# Fitting an antibody to a greasy patch with polar edges

How does an antibody cover exposed hydrocarbon while giving the polar groups beside it something in place of water? That is the problem posed by this site on serine/arginine repetitive matrix protein 1. Its helices display aromatic and aliphatic side chains, interspersed with asparagines, acidic residues and backbone groups.

Target sequence: MTKVNLEVIKPWITQRVTEILGFEDDVVIEFIFNQLEEKHPDSKMMQINLTGFLNGKNAREFMRDLWPLLLSAQDNIAGIPSAFLEQKKEEIKQRQIEQEKLASLKKIDDE

Starting antibody Fv: VH: QVQLQESGPGLVKPSQTLSLTCTVSAYSITGKGYWNWIRQHPGKGLEWIGYILGNGNTEYNPSLKSRVTISRDTSKNQFSLKLSSVTAADTAVYYCAREVSILIPGSWGQGTTLTVSS VL: DIQMTQSPSSLSASVGDRVTITCRASQNIINALAWYQQKPGKVPKPLIYSASTLQSGVPSRFSGSGSGTDFTLTISSLQPEDVATYFCHQVFDNSETFGAGTKLELK

Predicted starting complex, target first:
Amino acid sequence: MTKVNLEVIKPWITQRVTEILGFEDDVVIEFIFNQLEEKHPDSKMMQINLTGFLNGKNAREFMRDLWPLLLSAQDNIAGIPSAFLEQKKEEIKQRQIEQEKLASLKKIDDE
Amino acid sequence: QVQLQESGPGLVKPSQTLSLTCTVSAYSITGKGYWNWIRQHPGKGLEWIGYILGNGNTEYNPSLKSRVTISRDTSKNQFSLKLSSVTAADTAVYYCAREVSILIPGSWGQGTTLTVSS
Amino acid sequence: DIQMTQSPSSLSASVGDRVTITCRASQNIINALAWYQQKPGKVPKPLIYSASTLQSGVPSRFSGSGSGTDFTLTISSLQPEDVATYFCHQVFDNSETFGAGTKLELK
Repeated sequence: MTKVNLEVIKPWITQRVTEILGFEDDVVIEFIFNQLEEKHPDSKMMQINLTGFLNGKNAREFMRDLWPLLLSAQDNIAGIPSAFLEQKKEEIKQRQIEQEKLASLKKIDDE
Repeated sequence: QVQLQESGPGLVKPSQTLSLTCTVSAYSITGKGYWNWIRQHPGKGLEWIGYILGNGNTEYNPSLKSRVTISRDTSKNQFSLKLSSVTAADTAVYYCAREVSILIPGSWGQGTTLTVSS
Repeated sequence: DIQMTQSPSSLSASVGDRVTITCRASQNIINALAWYQQKPGKVPKPLIYSASTLQSGVPSRFSGSGSGTDFTLTISSLQPEDVATYFCHQVFDNSETFGAGTKLELK
């Protein structure tokens, strides 16, 4: 995990845990961060460790969603999950589409 | 300041269902926190029973889970404990309590004594 | 259930003494442990959470240490107002077990 940029992933973790609990619990969130900062975090052991905080189903689903993000981040130079890179590219594309739509509407109104 | 107050029957016969209610003042139970039931047996320590979250999700102590239901009535700002098939072993002081974050207690009720006796 | 074994069960000490209270978990709970102070007829007061993080407003003479199974609460210089029962609480699993407590008294 030392190659992964955890600072980029931490906001996703915070949001997902807050959705599960219905509010932000800093103690639970910090517990997760500390486990990811271990030299050799184990996805199965981390899932077991989260069962008391999230219950068994939620812990399983949380790890199912988290672990691929971590693995894809290991595979690139930036240490960023592939899905976050694709999301950023899509946001830029949608911004350009909206700007073109606004420019087109302005031309119609001027006409 | 958040205030919690337990209410209930005081005495219940064996095999019946205990029903306790916690009334919360000055804060909404749909808000932040874990809304807990905790009990203390005579001469023993505290035992966690379970909690309900503001979103309605519950967690229960596995040793009690088959007999416990925690529910809420958001219109009355109350949450409740039902414990079925009670025995003398369920005689205790019952507390409701809010944890603001896990491990960080907030307000506790005064406690209400429940006795299970024929 | 995770068992929390707390020792000693009672303790007498003088003002100014260093006091050490321990909790042992029956399995690894990492740092999912809190220390509480409770005076008779009062609600528990949080001292330390996540094993070693001092709760806001708690005097700096209180400290927590440990990880895994062995945890320690230390009072560096006992004050008269520290007379109370102290207990640990784990939330690593759904049993959320409390220690039996340590009653601290003045000599």

All structures and binding effects here are computed estimates that still await experimental testing. Numbering runs sequentially along each chain.

At the start, heavy-chain K32 and Y34 lie against target F23, while heavy-chain Y34, S101 and the I102 backbone hydrogen-bond to target D25. The light chain reaches toward target F31, N49 and F53. Each round is compared with the working design, the best one so far.

## 1. Heavy-chain E99K

Does predicted binding go up, go down or stay flat after heavy-chain E99K?

Up, and the change is kept. Neither glutamate nor lysine makes lasting contact with the target from this CDR-H3 position. Elsewhere, heavy-chain L103 settles against target V27 as light-chain Y49 leaves it. Reversing the charge may suit a site bearing target E19, E24 and D25, or it may reshape the loop, but the contacts do not settle the cause.

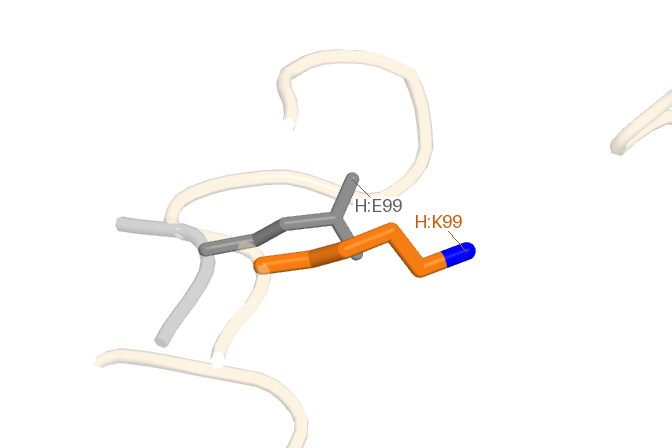
Heavy-chain E99K, with the old side chain gray and the new one orange; target residues, blue in these close-ups, are too distant to be drawn here. Dashes in these pictures mark polar contacts in a single prediction; some don't hold up in repeat predictions, and the text doesn't count them.

## 2. Light-chain A32I

With a budget only for variants predicted to bind better, does light-chain A32I qualify?

It qualifies and joins the working design. Alanine at this CDR-L1 position has no steady hold on the target, whereas isoleucine reaches both target F31 and F53. The larger branched side chain probably fills space beside these rings and shields them from water.

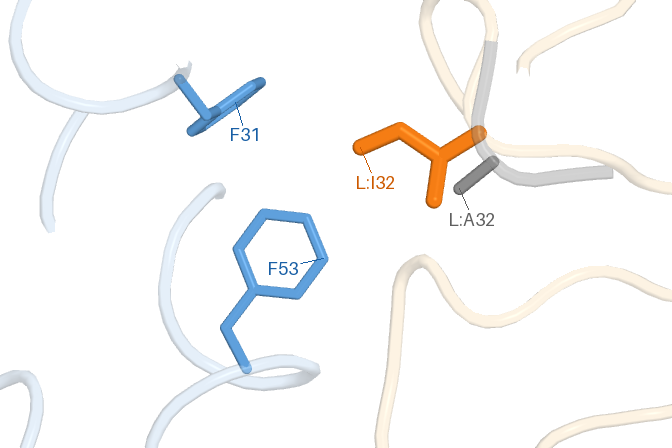
Light-chain A32I beside target F31 and F53.

## 3. Light-chain F92Y/N94L

Suppose light-chain F92Y/N94L were introduced. What would happen to binding?

It would likely improve, so both CDR-L3 changes carry forward. Tyrosine preserves phenylalanine's packing against target N49 and its backbone hydrogen bond with target G52, and adds a hydrogen bond to N49. Asparagine at 94 only grazes target G52, while leucine rests against target G52 and N55. Light-chain I30 and Y49 also regain contact with target N49 and V27, respectively. Both the added polar partner and the wider coverage could help, and neither change can take sole credit.

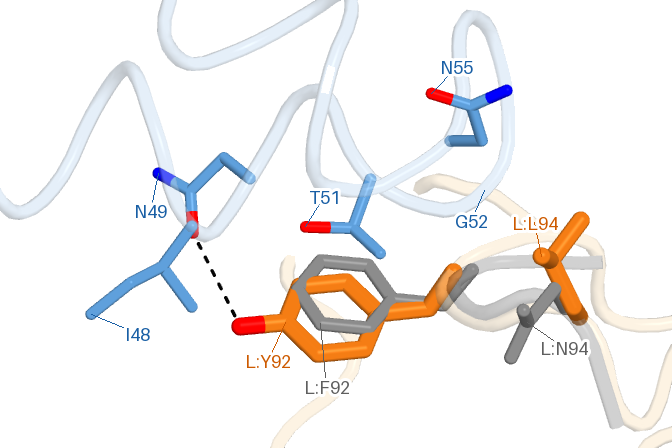
Light-chain F92Y/N94L with target I48, N49, T51, G52 and N55.

## 4. Heavy-chain G33E

How does heavy-chain G33E affect the computed thermodynamic favorability of binding?

It drops sharply, and glycine stays. Both residues merely brush target F23, so glutamate adds little from CDR-H1. Meanwhile, heavy-chain I102 loses target V28, light-chain Y49 loses target V27, and light-chain Y92 loses its backbone bond with target G52. The loop may need glycine's small size or backbone freedom, since the flanking heavy-chain K32 and Y34 both engage the target.

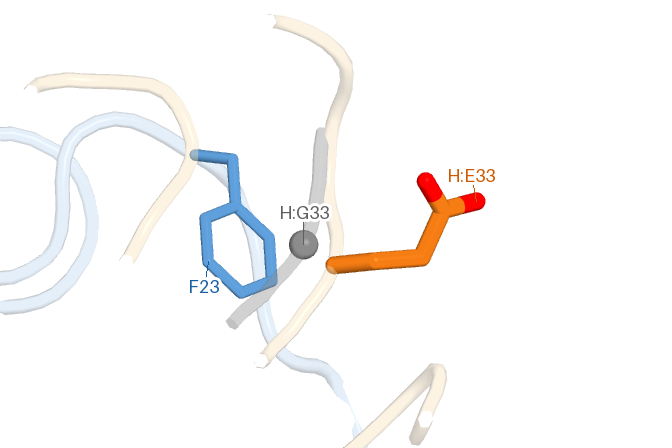
Heavy-chain G33E near target F23.

## 5. Heavy-chain G54V and light-chain Q55L

After heavy-chain G54V/light-chain Q55L, how well does the antibody bind?

Probably about as well as before, and neither change is adopted. Valine in CDR-H2 meets target G22 and F23, where glycine has no steady contact. Light-chain position 55, in CDR-L2, stays off the target with either residue. The contacts lost in round 4 vanish here too, so those losses alone cannot explain that round's steep predicted fall.

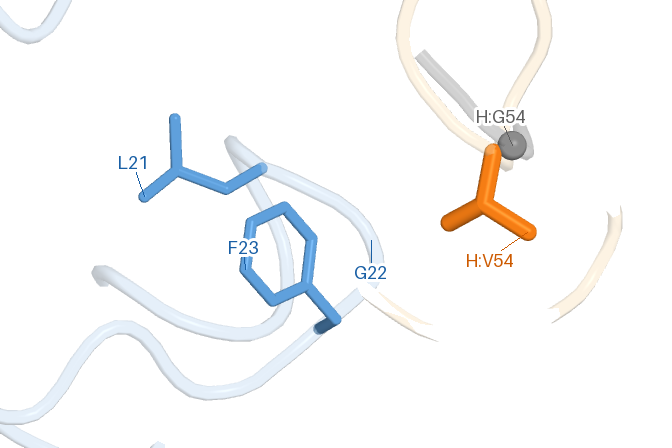
Heavy-chain G54V with target L21, G22 and F23.

## 6. Light-chain I30L/Q55L

Would light-chain I30L/Q55L help or hurt the modelled interaction?

Neither, really, so the working design stands. Leucine at 30 in CDR-L1 covers target F31 and N49 just as isoleucine does, and position 55 again contributes no lasting contact. These isomers offer similar hydrocarbon bulk, which suggests that the exact branching at 30 matters little.

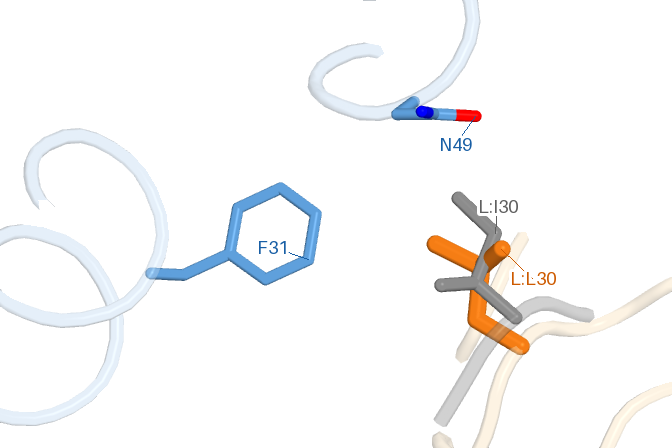
Light-chain I30L against target F31 and N49.

## 7. Heavy-chain G54V

Up, down or flat: where does predicted binding go with heavy-chain G54V alone?

It stays flat, and valine is not retained. It touches target G22, which glycine does not, but without the target F23 contact seen in round 5. There seems to be room for a side chain here, though resting on the target's loop brings no evident benefit.

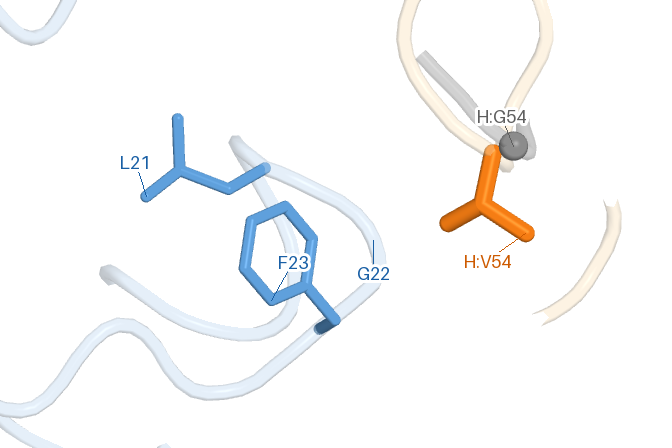
Heavy-chain G54V near target L21, G22 and F23.

## 8. Heavy-chain N57D

If only predicted improvements are worth paying for, does heavy-chain N57D make the cut?

It does not, because computed binding is essentially level. Asparagine and aspartate are alike in shape, and each only skims target I20 from CDR-H2. This peripheral position probably has enough water around it to tolerate the charge.

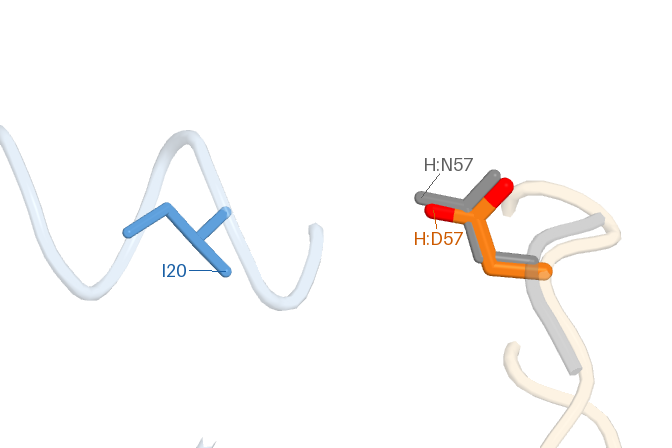
Heavy-chain N57D near target I20.

## 9. Heavy-chain L53M/V100W

What would happen to binding if heavy-chain L53M/V100W were introduced?

It would probably weaken a great deal, and the pair is dropped. Methionine in CDR-H2 keeps leucine's contact with target L21 and extends to target F23. Tryptophan in CDR-H3, for all its bulk, only grazes F23, as valine does. Heavy-chain E59 stops packing against target N55, and the light chain loses contacts with target V27 and G52. A large ring that finds little target surface may crowd the antibody's own loops, but the two changes cannot be judged separately.

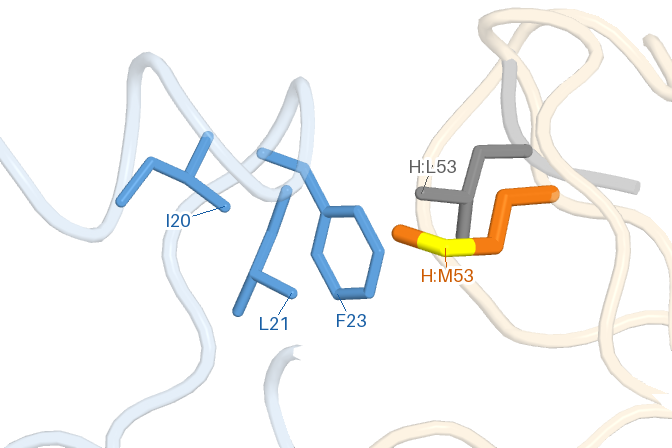
Heavy-chain L53M with target I20, L21 and F23.

## 10. Heavy-chain G33Y and light-chain S50I

What does heavy-chain G33Y/light-chain S50I do to the predicted favorability of binding?

It lowers it greatly, so neither change stays. Isoleucine in CDR-L2 lies against target V27, which serine hardly reaches, while tyrosine is no more engaged with target F23 than glycine. Packing is lost between heavy-chain Y34 and target D25, heavy-chain I102 and target V28, and light-chain I30 and target N49. Round 4 makes the loss of glycine the likelier culprit, although S50I is not tested alone.

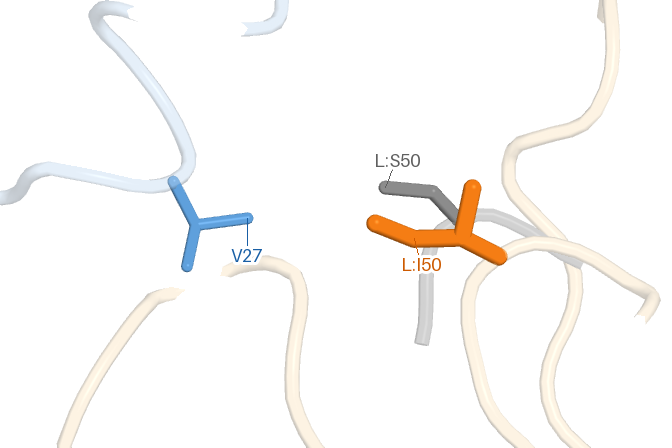
Light-chain S50I beside target V27.

## 11. Heavy-chain L53F/N55T

How well is the antibody expected to bind after heavy-chain L53F/N55T?

Far less well, and the working design is unchanged. Phenylalanine keeps leucine's contact with target L21 and adds target F23. Threonine, however, gives up the hydrogen bond from heavy-chain N55 to the backbone of target I20 and finds no other partner. The shorter side chain may be unable to span the gap, or the ring may crowd CDR-H2. As in round 9, reaching target F23 from position 53 does not rescue the pair.

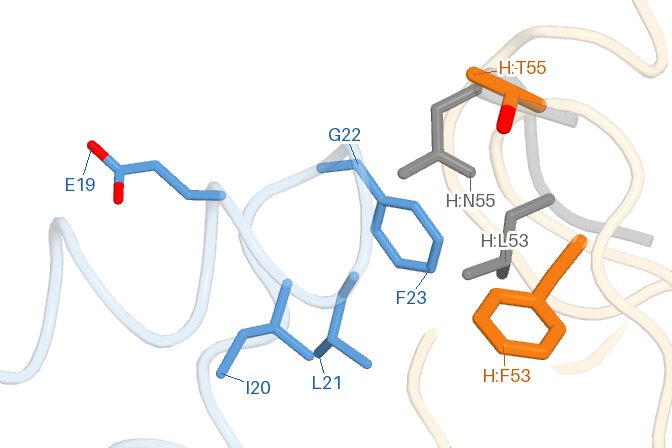
Heavy-chain L53F/N55T with target E19, I20, L21, G22 and F23.

## 12. Heavy-chain L103W

Is heavy-chain L103W predicted to help or hurt the interaction?

It is predicted to hurt badly, so leucine remains. Leucine in CDR-H3 contacts target V27, and tryptophan spreads across target V27, F31 and F53. But light-chain I32 loses both phenylalanines, and light-chain I30 loses target N49. The indole appears to compete for surface that the light chain already covers, undoing the packing gained in round 2.

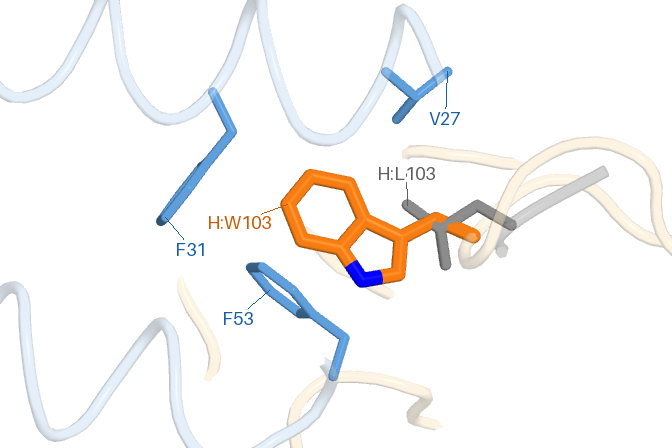
Heavy-chain L103W against target V27, F31 and F53.

## 13. Heavy-chain G33L

After heavy-chain G33L, is computed binding up, down or flat?

Down by a wide margin, and the change is discarded. Leucine lacks even glycine's faint touch on target F23. Heavy-chain L103 gains target V28 and F53, but heavy-chain L53 leaves target L21 and heavy-chain E59 releases target N55. Acidic, aromatic and aliphatic replacements at 33 all accompany large predicted losses, which points to a need for glycine's size or flexibility.

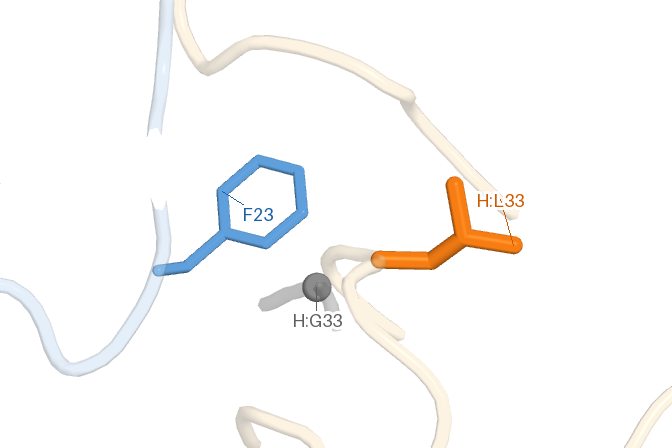
Heavy-chain G33L near target F23.

## 14. Light-chain I32W

On a budget reserved for predicted gains, does light-chain I32W earn a place?

No, modelled binding is about the same, and isoleucine stays. Tryptophan preserves the contacts with target F31 and F53 and adds target N49, and heavy-chain N57 gains a hydrogen bond to the target I20 backbone. However, light-chain I30 loses N49, and the light-chain contacts with target V27 and G52 lapse. The extra bulk seems to fit, but mostly to redistribute the packing.

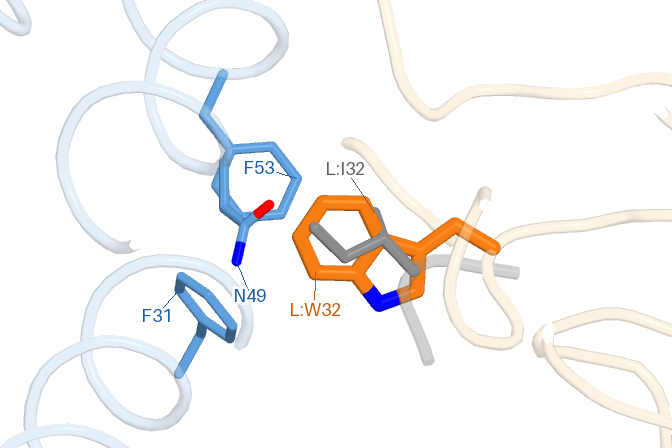
Light-chain I32W with target F31, N49 and F53.

## 15. Light-chain Y92P

Suppose the antibody carried light-chain Y92P. What would become of binding?

It would probably weaken, so tyrosine is kept. Proline retains the backbone hydrogen bond with target G52, presumably through its carbonyl, but forfeits both the packing and the hydrogen bond with target N49. A new contact between light-chain L94 and target T51 does not make up the difference. The side chain's hold on N49 likely matters, though proline may also constrain CDR-L3.

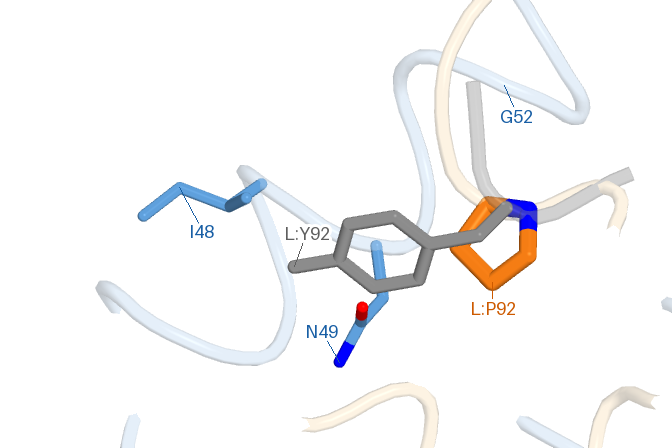
Light-chain Y92P with target I48, N49 and G52.

## What this target wants

The best design comes from round 3 and combines heavy-chain E99K with light-chain A32I/F92Y/N94L. It is predicted to bind far better than the start, with moderate confidence in the modelled interface.

Final sequence: VH: QVQLQESGPGLVKPSQTLSLTCTVSAYSITGKGYWNWIRQHPGKGLEWIGYILGNGNTEYNPSLKSRVTISRDTSKNQFSLKLSSVTAADTAVYYCARKVSILIPGSWGQGTTLTVSS VL: DIQMTQSPSSLSASVGDRVTITCRASQNIINILAWYQQKPGKVPKPLIYSASTLQSGVPSRFSGSGSGTDFTLTISSLQPEDVATYFCHQVYDLSETFGAGTKLELK

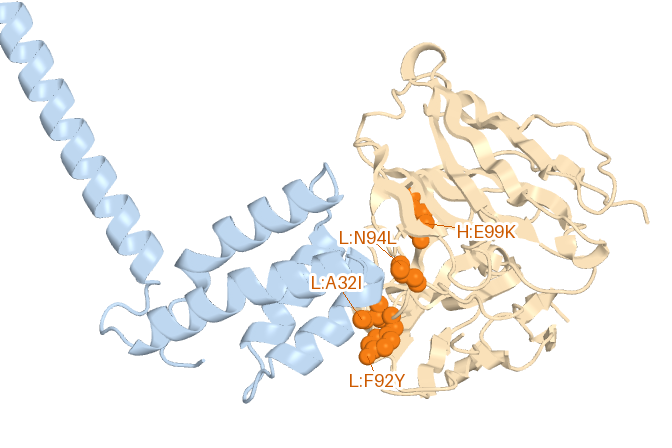
The final complex, with the target pale blue, the antibody pale orange and the side chains that differ from the start shown as orange spheres.

The predictions favor hydrophobic cover for target F31 and F53 from light-chain 32, where isoleucine suffices, supported by an aliphatic residue at light-chain 30. Along target N49, G52 and N55, they favor light-chain Y92 and L94 together, pairing a hydrogen-bonding aromatic with a nonpolar neighbor.

On the heavy chain, the favored model uses Y34, S101 and the I102 backbone to satisfy target D25, N55 to bond to the target I20 backbone, and E59 to bond to target N55. Heavy-chain K32 and Y34 cover target F23, while aliphatic L53, I102 and L103 cover target L21, V28 and V27. Lysine is preferred to glutamate at heavy-chain 99, despite making no steady contact.

The predictions argue against replacing heavy-chain G33, putting tryptophan at heavy-chain 103 or putting proline at light-chain 92, and against the heavy-chain pairs L53M/V100W and L53F/N55T. They favor filling vacant space on this target while leaving established contacts in place.